# Side-chain swaps in a minibinder against a Streptomyces DUF2267 protein

The target was a DUF2267 domain-containing protein from Streptomyces, and the sequence used may represent just one domain of it.

Target sequence: MTIRRESFQAHVQERGEYQTPQEAERAARVVLALLGAHLVGTVRAELAARLPETYALILLNPLQAAEPLPPERFVRATAAWIEGATEKTALWDIGAVLSTVAAAAGDVLTREVLLQLPPGYDLLFGHPQPT

Its site spanned several helices and loops, mixing nonpolar residues such as Pro71, Leu91, Trp92 and Leu123 with charged ones such as Glu14, Glu17, Glu72, Glu87 and Lys88. The binder was a 71-residue minibinder with three helices.

Starting binder: MTEEQRRRYRRARRFLKSNIDYLEAYLNGDIEERGMSKETARELLRLFRDLLEDRESPRSFQRFLRRALSR

In silico complex, binder last:
């Protein structure tokens, strides 16, 4: 059931259009560390179980407990954690990583994750939901 | 531009425009959005528009790639 690390890395690299796997890895680690700080309980554990161990550990050991950020602040925070990033480049990085996470988690779990997050995060997952 | 660059350009444009169209529809009252404040929608719209404008230029796209690679 769990996506292989190589497949996850390849999907992030493809979606982010990164020249190197190292760039994709850096984006994935930052975005997942920040996402993990926003999730709690069973949903965080279930999401971690859908990811390769490397990323699962990042998600389960967030850097610091924090209040959930609205999506525009999540973008700004991502930019601050990536040296030299701008809000524009961070927005793209977030989309590349979170859309890959959503594909690995499937629709049901992704919806449960979105319910723990402030409104608007669905646009950061690169999959706007039709209503 | 190479064919690969054209494909990247088209894909990025479609993604960003889809988000922009959604946010504009919400802000115009054409659709409802569960829970998102108008302030959040305006900020996200600004961000997606800025990114789209930046990526529509081949030179801007190349600068974006260079910055991403420098880390």
């Amino acid at each position: 059931m769990t996506i292989r690390r190589e497949s996850f890395q390849a999907h992030v690299q493809e979606r982010g259009e990164y020249q190197t796997p190292q760039e994709a890895e850096r984006a994935a680690r930052v975005v997942l560390a920040l996402l993990g700080a926003h999730l709690v309980g069973t949903v965080r554990a279930e999401l971690a179980a859908r990811l390769p161990e490397t990323y699962a550990l990042i998600l389960l050991n967030p850097l610091q407990a924090a209040e959930p950020l609205p999506p525009e602040r999540f973008v700004r925070a991502t930019a601050a954690w990536i040296e030299g990033a701008t809000e524009k480049t961070a927005l793209w990085d977030i989309g590349a990583v979170l859309s890959t996470v959503a594909a690995a988690a499937g629709d049901v779990l992704t919806r449960e994750v979105l319910l723990q997050l402030p409104p608007g995060y669905d646009l950061l997952f690169g999959h706007p939901q039709p209503t | 531009m190479t064919e690969e660059q054209r494909r990247r350009y088209r894909r990025a444009r479609r993604f960003l425009k889809s988000n922009i169209d959604y946010l504009e529809a919400y802000l115009n009252g054409d659709i409802e959005e569960r829970g998102m404040s108008k302030e959040t929608a305006r900020e996200l719209l600004r961000l997606f528009r800025d990114l789209l404008e930046d990526r529509e230029s081949p030179r801007s796209f190349q600068r974006f790639l260079r910055r991403a690679l420098s880390r």

All structures and binding effects here were model predictions, and experiments could show something different. Each mutant was compared with the baseline, the best design up to that point. The first baseline was the starting binder, which could not be placed reliably on the target.

## Binder helices 1 and 2 and the loop between them

The first mutant, with valine in place of Thr40 and asparagine in place of Leu47, gave a predicted loss. Both swaps lay in binder helix 2, one removing a hydroxyl and the other making a nonpolar position polar. Neither design had a trustworthy placement, so contacts could not explain the difference.

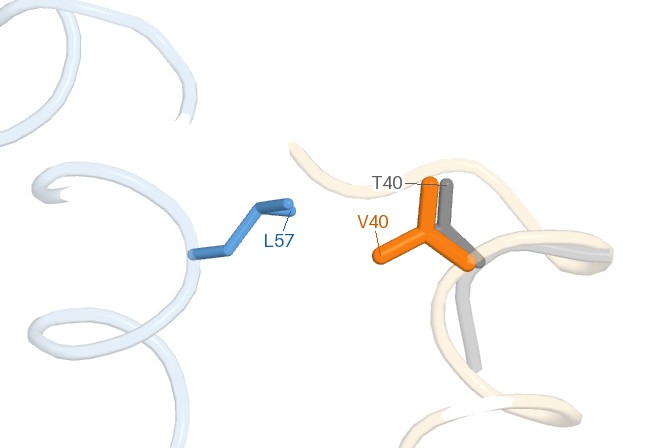
Valine in place of binder Thr40 near target Leu57, with the old binder laid onto the new pose; in close-ups the old side chain is gray, the new one orange and target residues blue. Here and below, any dashes link polar atoms that lie close in one sampled model; the description keeps to bonds found in a majority of the models.

Aspartate in place of Asn19, with alanine in place of Gly35, was also predicted to impair binding. These swaps added a negative charge to binder helix 1 and removed a flexible loop residue. The binding mode remained uncertain, leaving the cause unclear.

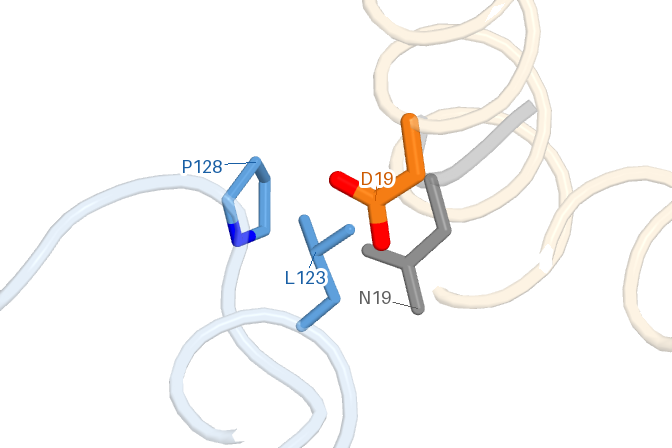
Aspartate in place of binder Asn19, with target Leu123 and Pro128.

Threonine in place of Arg8, with aspartate in place of Glu32, brought a predicted gain. The binder now settled into a credible position. Its Thr8, in helix 1, hydrogen-bonded to target Glu14 and rested against target Glu17, while its loop residue Asp32 made no consistent contact. A short hydroxyl-bearing side chain may have suited this acidic patch, although the swaps were never separated. Both were carried into the new baseline.

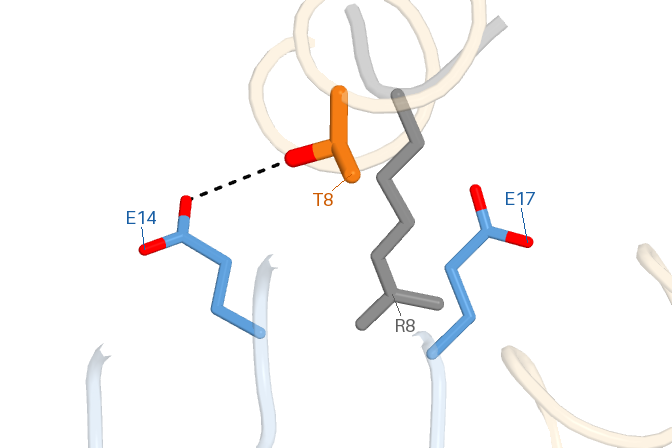
Threonine in place of binder Arg8, with target Glu14 and Glu17 and the old binder laid onto the new pose.

## The face of binder helix 2

Arginine in place of Leu44 caused a large predicted loss. The leucine had sat against target Pro71 and Glu72, and without it the binder could no longer be placed reliably. Although arginine can pair with glutamate, a long, charged side chain probably fitted poorly where leucine had covered the proline ring.

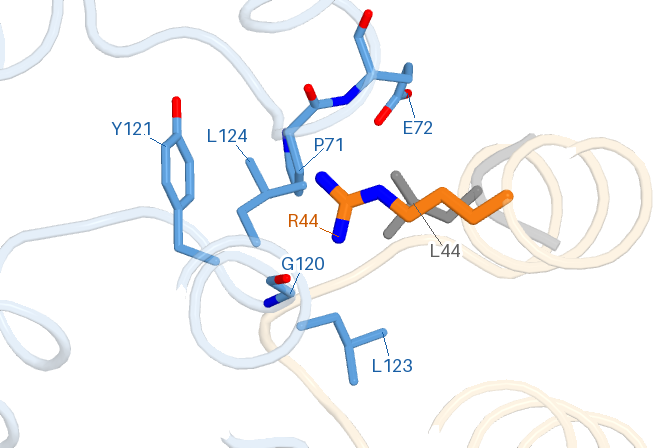
Arginine in place of binder Leu44, laid onto the earlier pose, with target residues including Pro71, Glu72, Leu123 and Leu124.

Phenylalanine in place of Leu47 was predicted to impair binding severely. The leucine had leaned on target Glu87, whereas the mutant had no well-defined binding mode. The swap preserved nonpolar character, suggesting that size or shape mattered here.

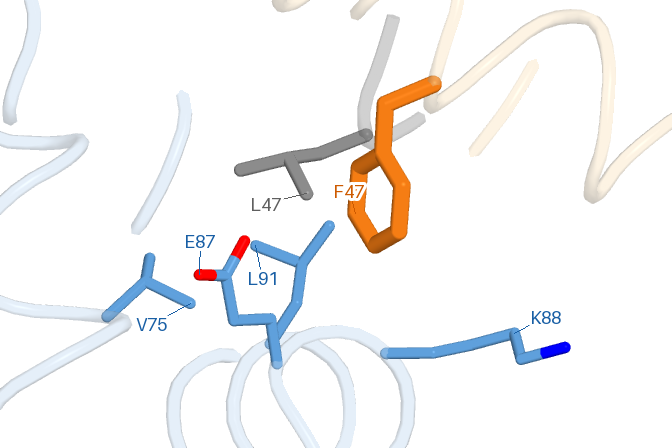
Phenylalanine in place of binder Leu47, laid onto the earlier pose, with target Val75, Glu87, Lys88 and Leu91.

Threonine in place of Tyr22 and valine in place of Leu47 together produced a large predicted loss. In the baseline, the helix 1 tyrosine touched target Leu123 and the leucine touched target Glu87. The mutant's position was uncertain. Both replacements were shorter and branched near the backbone, so either might have fallen short of its partner.

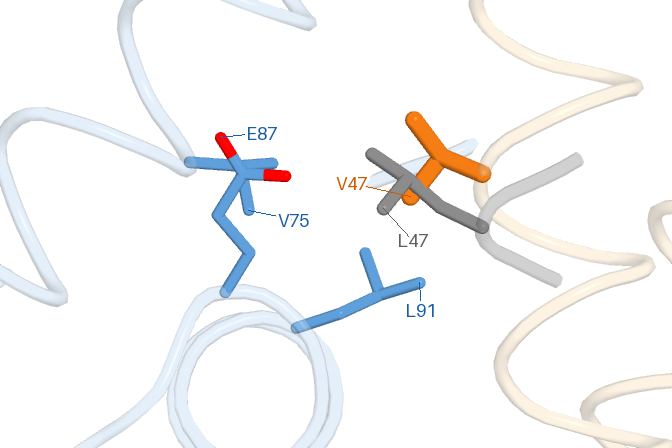
Valine in place of binder Leu47, with target Val75, Glu87 and Leu91.

With tyrosine in place of Arg7 and leucine in place of Phe48, the predicted loss was again large. Binder Arg7, in helix 1, had no regular partner, but binder Phe48 had lain against target Leu91 and Leu123. Removing that ring was the likelier reason no dependable complex emerged, though the pairing left this unproven.

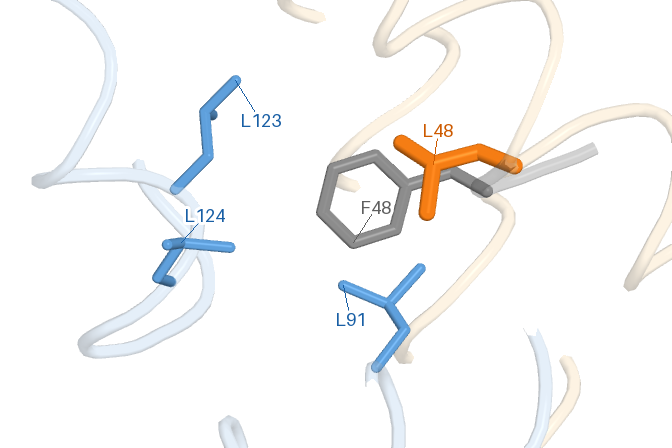
Leucine in place of binder Phe48, with target Leu91, Leu123 and Leu124.

Glutamate in place of Leu47 led to a large predicted loss. Leucine's contact with target Glu87 gave way to an unresolved binding mode. Repulsion between the acids was plausible, but could not account for the other replacements tried here. Together they suggested a need for a nonpolar side chain of about leucine's shape.

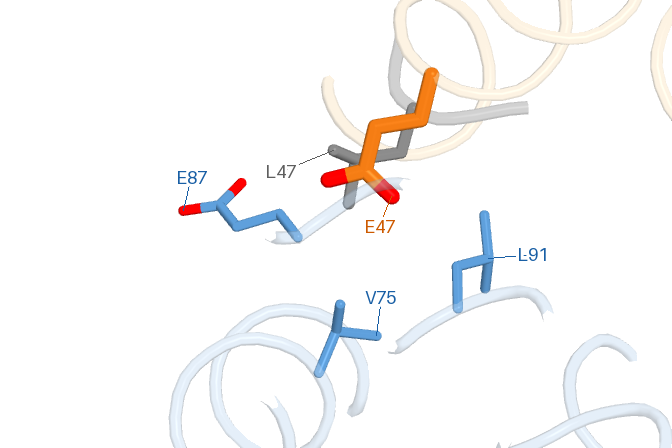
Glutamate in place of binder Leu47, laid onto the earlier pose, with target Val75, Glu87 and Leu91.

Lysine in place of Glu4, combined with lysine in place of Leu51, was predicted to impair binding. Binder Glu4, in helix 1, had been close to the like-charged target Glu14, and binder Leu51 had nestled against target Lys88, Leu91 and Trp92. The mutant could not be positioned with confidence. Any relief of repulsion may have been outweighed by putting a charge into that largely nonpolar contact.

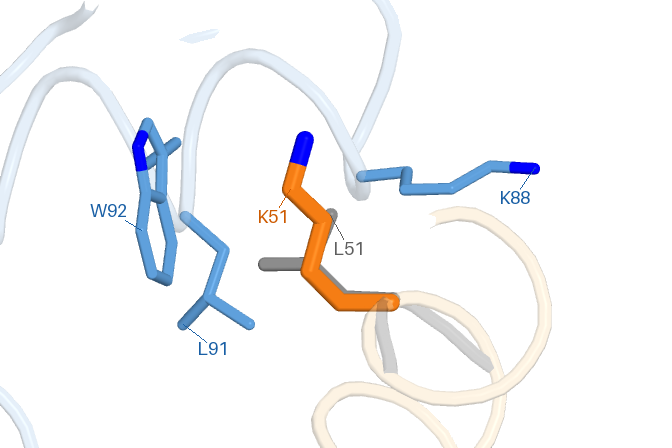
Lysine in place of binder Leu51, with target Lys88, Leu91 and Trp92.

A large predicted loss followed from valine in place of Leu44 and tyrosine in place of Phe48. The original binder residues had covered target Pro71 and Glu72, and target Leu91 and Leu123, respectively. No reliable placement survived. Valine shortened the reach at one position and tyrosine added a polar hydroxyl at the other, and either could have been responsible.

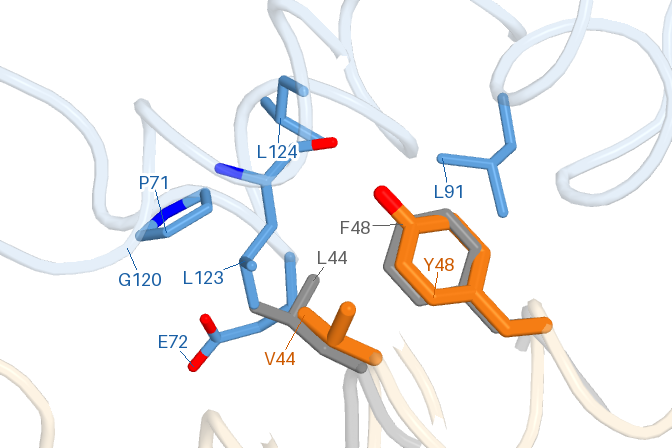
Valine in place of binder Leu44 and tyrosine in place of binder Phe48, laid onto the earlier pose, with target residues including Pro71, Glu72, Leu91 and Leu123.

Valine in place of Leu51, on its own, gave a predicted loss. The leucine's fit against target Lys88, Leu91 and Trp92 was replaced by an uncertain binding mode. Being nonpolar was apparently not enough, and leucine's extra length, or its greater preference for helices, probably counted too.

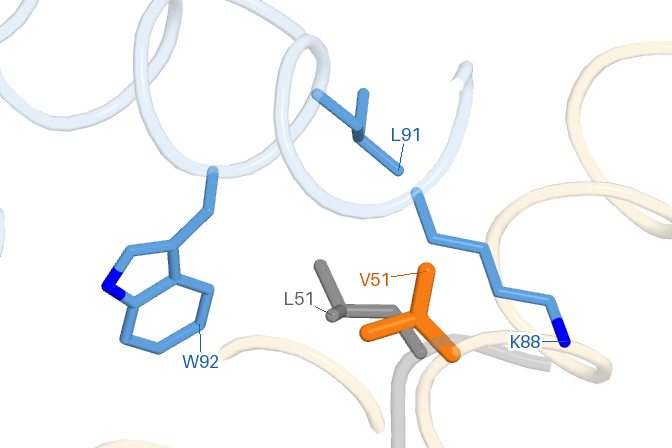
Valine in place of binder Leu51, with target Lys88, Leu91 and Trp92.

## Binder helix 3 and the loop after helix 1

Tyrosine in place of Phe64 left predicted binding essentially unchanged. Either ring, projecting from binder helix 3, lay against target Glu17, so the added hydroxyl seemed to be tolerated without contributing. The baseline kept phenylalanine.

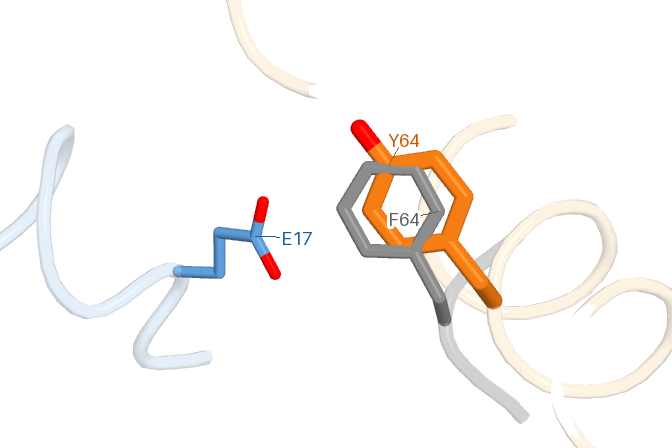
Tyrosine in place of binder Phe64, with target Glu17.

Methionine in place of Arg34 was predicted to be about neutral. This binder loop arginine had only grazed target Pro119, and methionine found no lasting partner, consistent with a peripheral position. Binder Leu47 also lost its contact with target Glu87, at no evident cost. The swap was not kept.

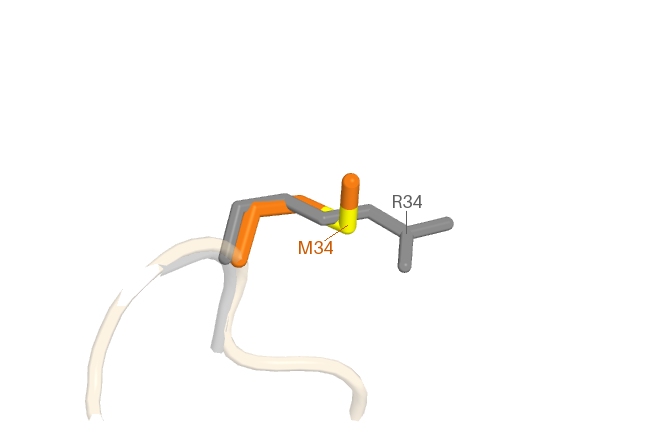
Methionine in place of binder Arg34, with no target residue close enough to be drawn.

## Charged positions along binder helix 2

Asparagine in place of Asp54 was predicted to impair binding sharply. The aspartate had lain against target Lys88 and formed a salt bridge with it, while the mutant lacked a credible placement. Because asparagine is similar in size but neutral, the negative charge was probably what mattered.

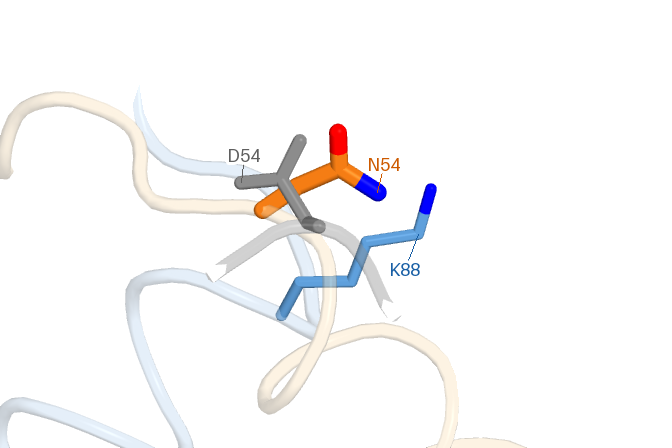
Asparagine in place of binder Asp54, with target Lys88.

Glycine in place of Glu43 brought a large predicted loss. The glutamate had rested against target Glu72 despite their matching charges, and its removal left the complex poorly defined. Glycine offers no side chain for contact and tends to destabilize helices, and either effect could have contributed.

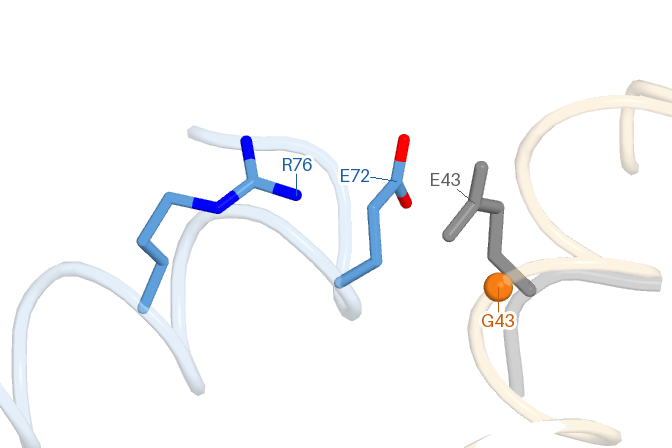
Glycine in place of binder Glu43, with target Glu72 and Arg76.

Leucine in place of Phe48, together with leucine in place of Arg55, resulted in a large predicted loss. Binder Phe48 had contacted target Leu91 and Leu123, while binder Arg55 had formed a salt bridge with target Glu17 and lain against target Trp92. The mutant's placement was unreliable, and the loss could not be assigned to either swap.

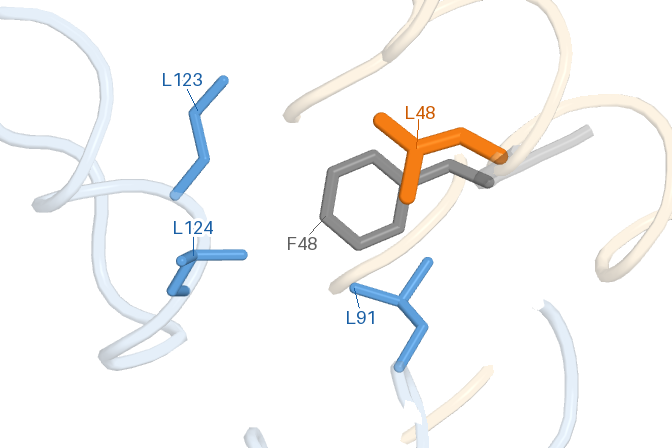
Leucine in place of binder Phe48, with target Leu91, Leu123 and Leu124.

## Binder positions near target Glu14, Glu17 and Leu123

Alanine in place of Glu4, with methionine in place of Tyr22, was predicted to improve binding. In binder helix 1, the alanine only brushed target Glu14, where the glutamate had brought like charges together, and the methionine maintained contact with target Leu123. Binder Arg34 also gained a salt bridge to target Asp122. Reduced repulsion and a flexible nonpolar partner for the leucine were both plausible contributors. The pair entered the baseline.

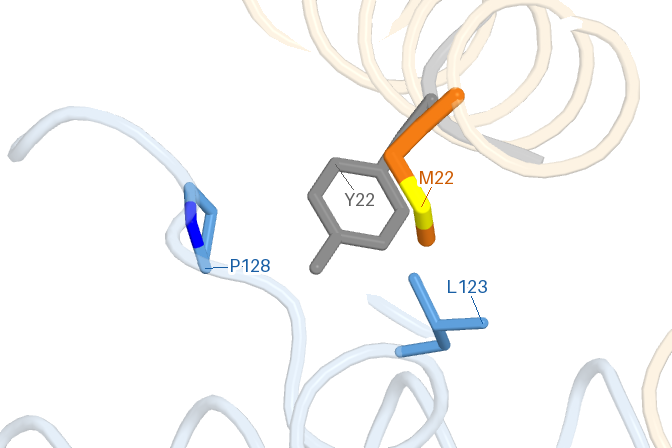
Methionine in place of binder Tyr22, with target Leu123 and Pro128.

Lysine in place of Ala4 and leucine in place of Phe48 gave a large predicted loss. The alanine had made only glancing contact with target Glu14, whereas the phenylalanine had engaged target Leu91 and Leu123. No dependable binding mode remained. Every mutant with leucine at binder position 48 had fared badly, which implicated the missing ring, although that swap was never made alone.

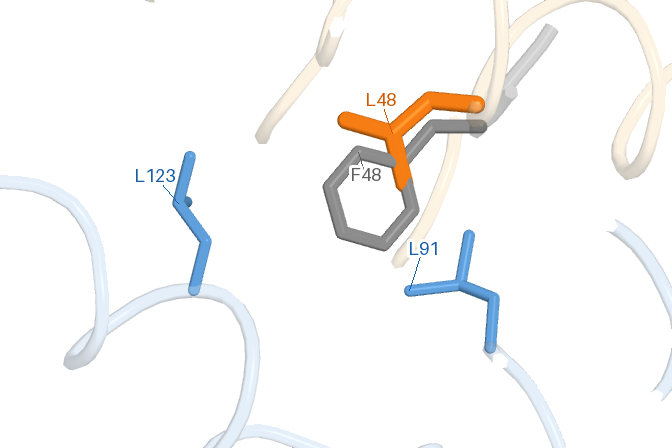
Leucine in place of binder Phe48, with target Leu91 and Leu123.

Valine in place of Arg55 produced a large predicted gain. The arginine's salt bridge to target Glu17 and contact with target Trp92 disappeared, and the valine, in binder helix 2, had no steady partner. The binder shifted, however. Its Gln5 met target Glu17, and its Thr8 hydrogen-bonded to that glutamate and reached target Trp92. Meanwhile, binder Arg34, Phe64 and Arg67 parted from target Asp122, Glu17 and Gln19, respectively.

Removing the long arginine may have let helix 1 settle more closely. If so, the earlier loss with leucine here could have come from the accompanying swap at binder Phe48. The valine was kept.

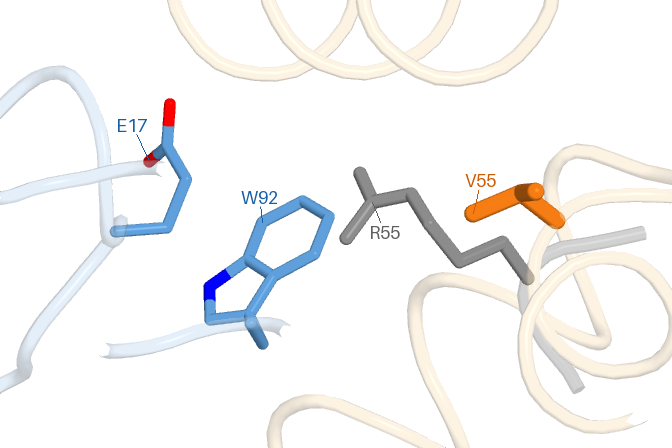
Valine in place of binder Arg55, with target Glu17 and Trp92.

## The whole interface

That mutant was the best design overall, with a confidently modelled interface and a large predicted gain over the start. It carried alanine in place of Glu4, threonine in place of Arg8, methionine in place of Tyr22, aspartate in place of Glu32 and valine in place of Arg55.

Final binder: MTEAQRRTYRRARRFLKSNIDMLEAYLNGDIDERGMSKETARELLRLFRDLLEDVESPRSFQRFLRRALSR

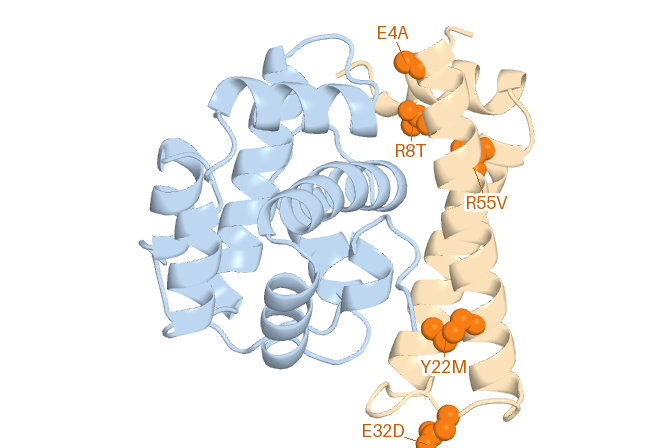
The whole final complex, with the target pale blue, the binder pale orange and side chains that differ from the start shown as orange spheres.

## What the predictions favored against this target

The predictions favored a nonpolar stripe along binder helix 2. Its Leu44 covered target Pro71 and Glu72, its Leu47 met target Glu72, Val75 and Glu87, and its Leu51 lay against target Lys88, Leu91 and Trp92. Binder Phe48 spanned target Leu91 and Leu123, though the case for its ring rested on paired swaps. Beside this stripe, the models favored a negative charge at binder position 54 for target Lys88, and glutamate over glycine at binder position 43.

In binder helix 1, the preferred combination was a small neutral residue at position 4, threonine at position 8 for target Glu17 and Trp92, and methionine at position 22 for target Leu123, each introduced alongside another swap. Binder Phe15 also met target Leu123, and binder Phe61, Phe64 and Leu69 in helix 3 gathered around target Trp92, but none was varied in that final arrangement.

The predictions argued against charging, shortening or enlarging the helix 2 leucines, and against neutralizing binder Asp54. They also favored valine over arginine at binder position 55, where giving up a salt bridge accompanied a better predicted fit for the binder as a whole.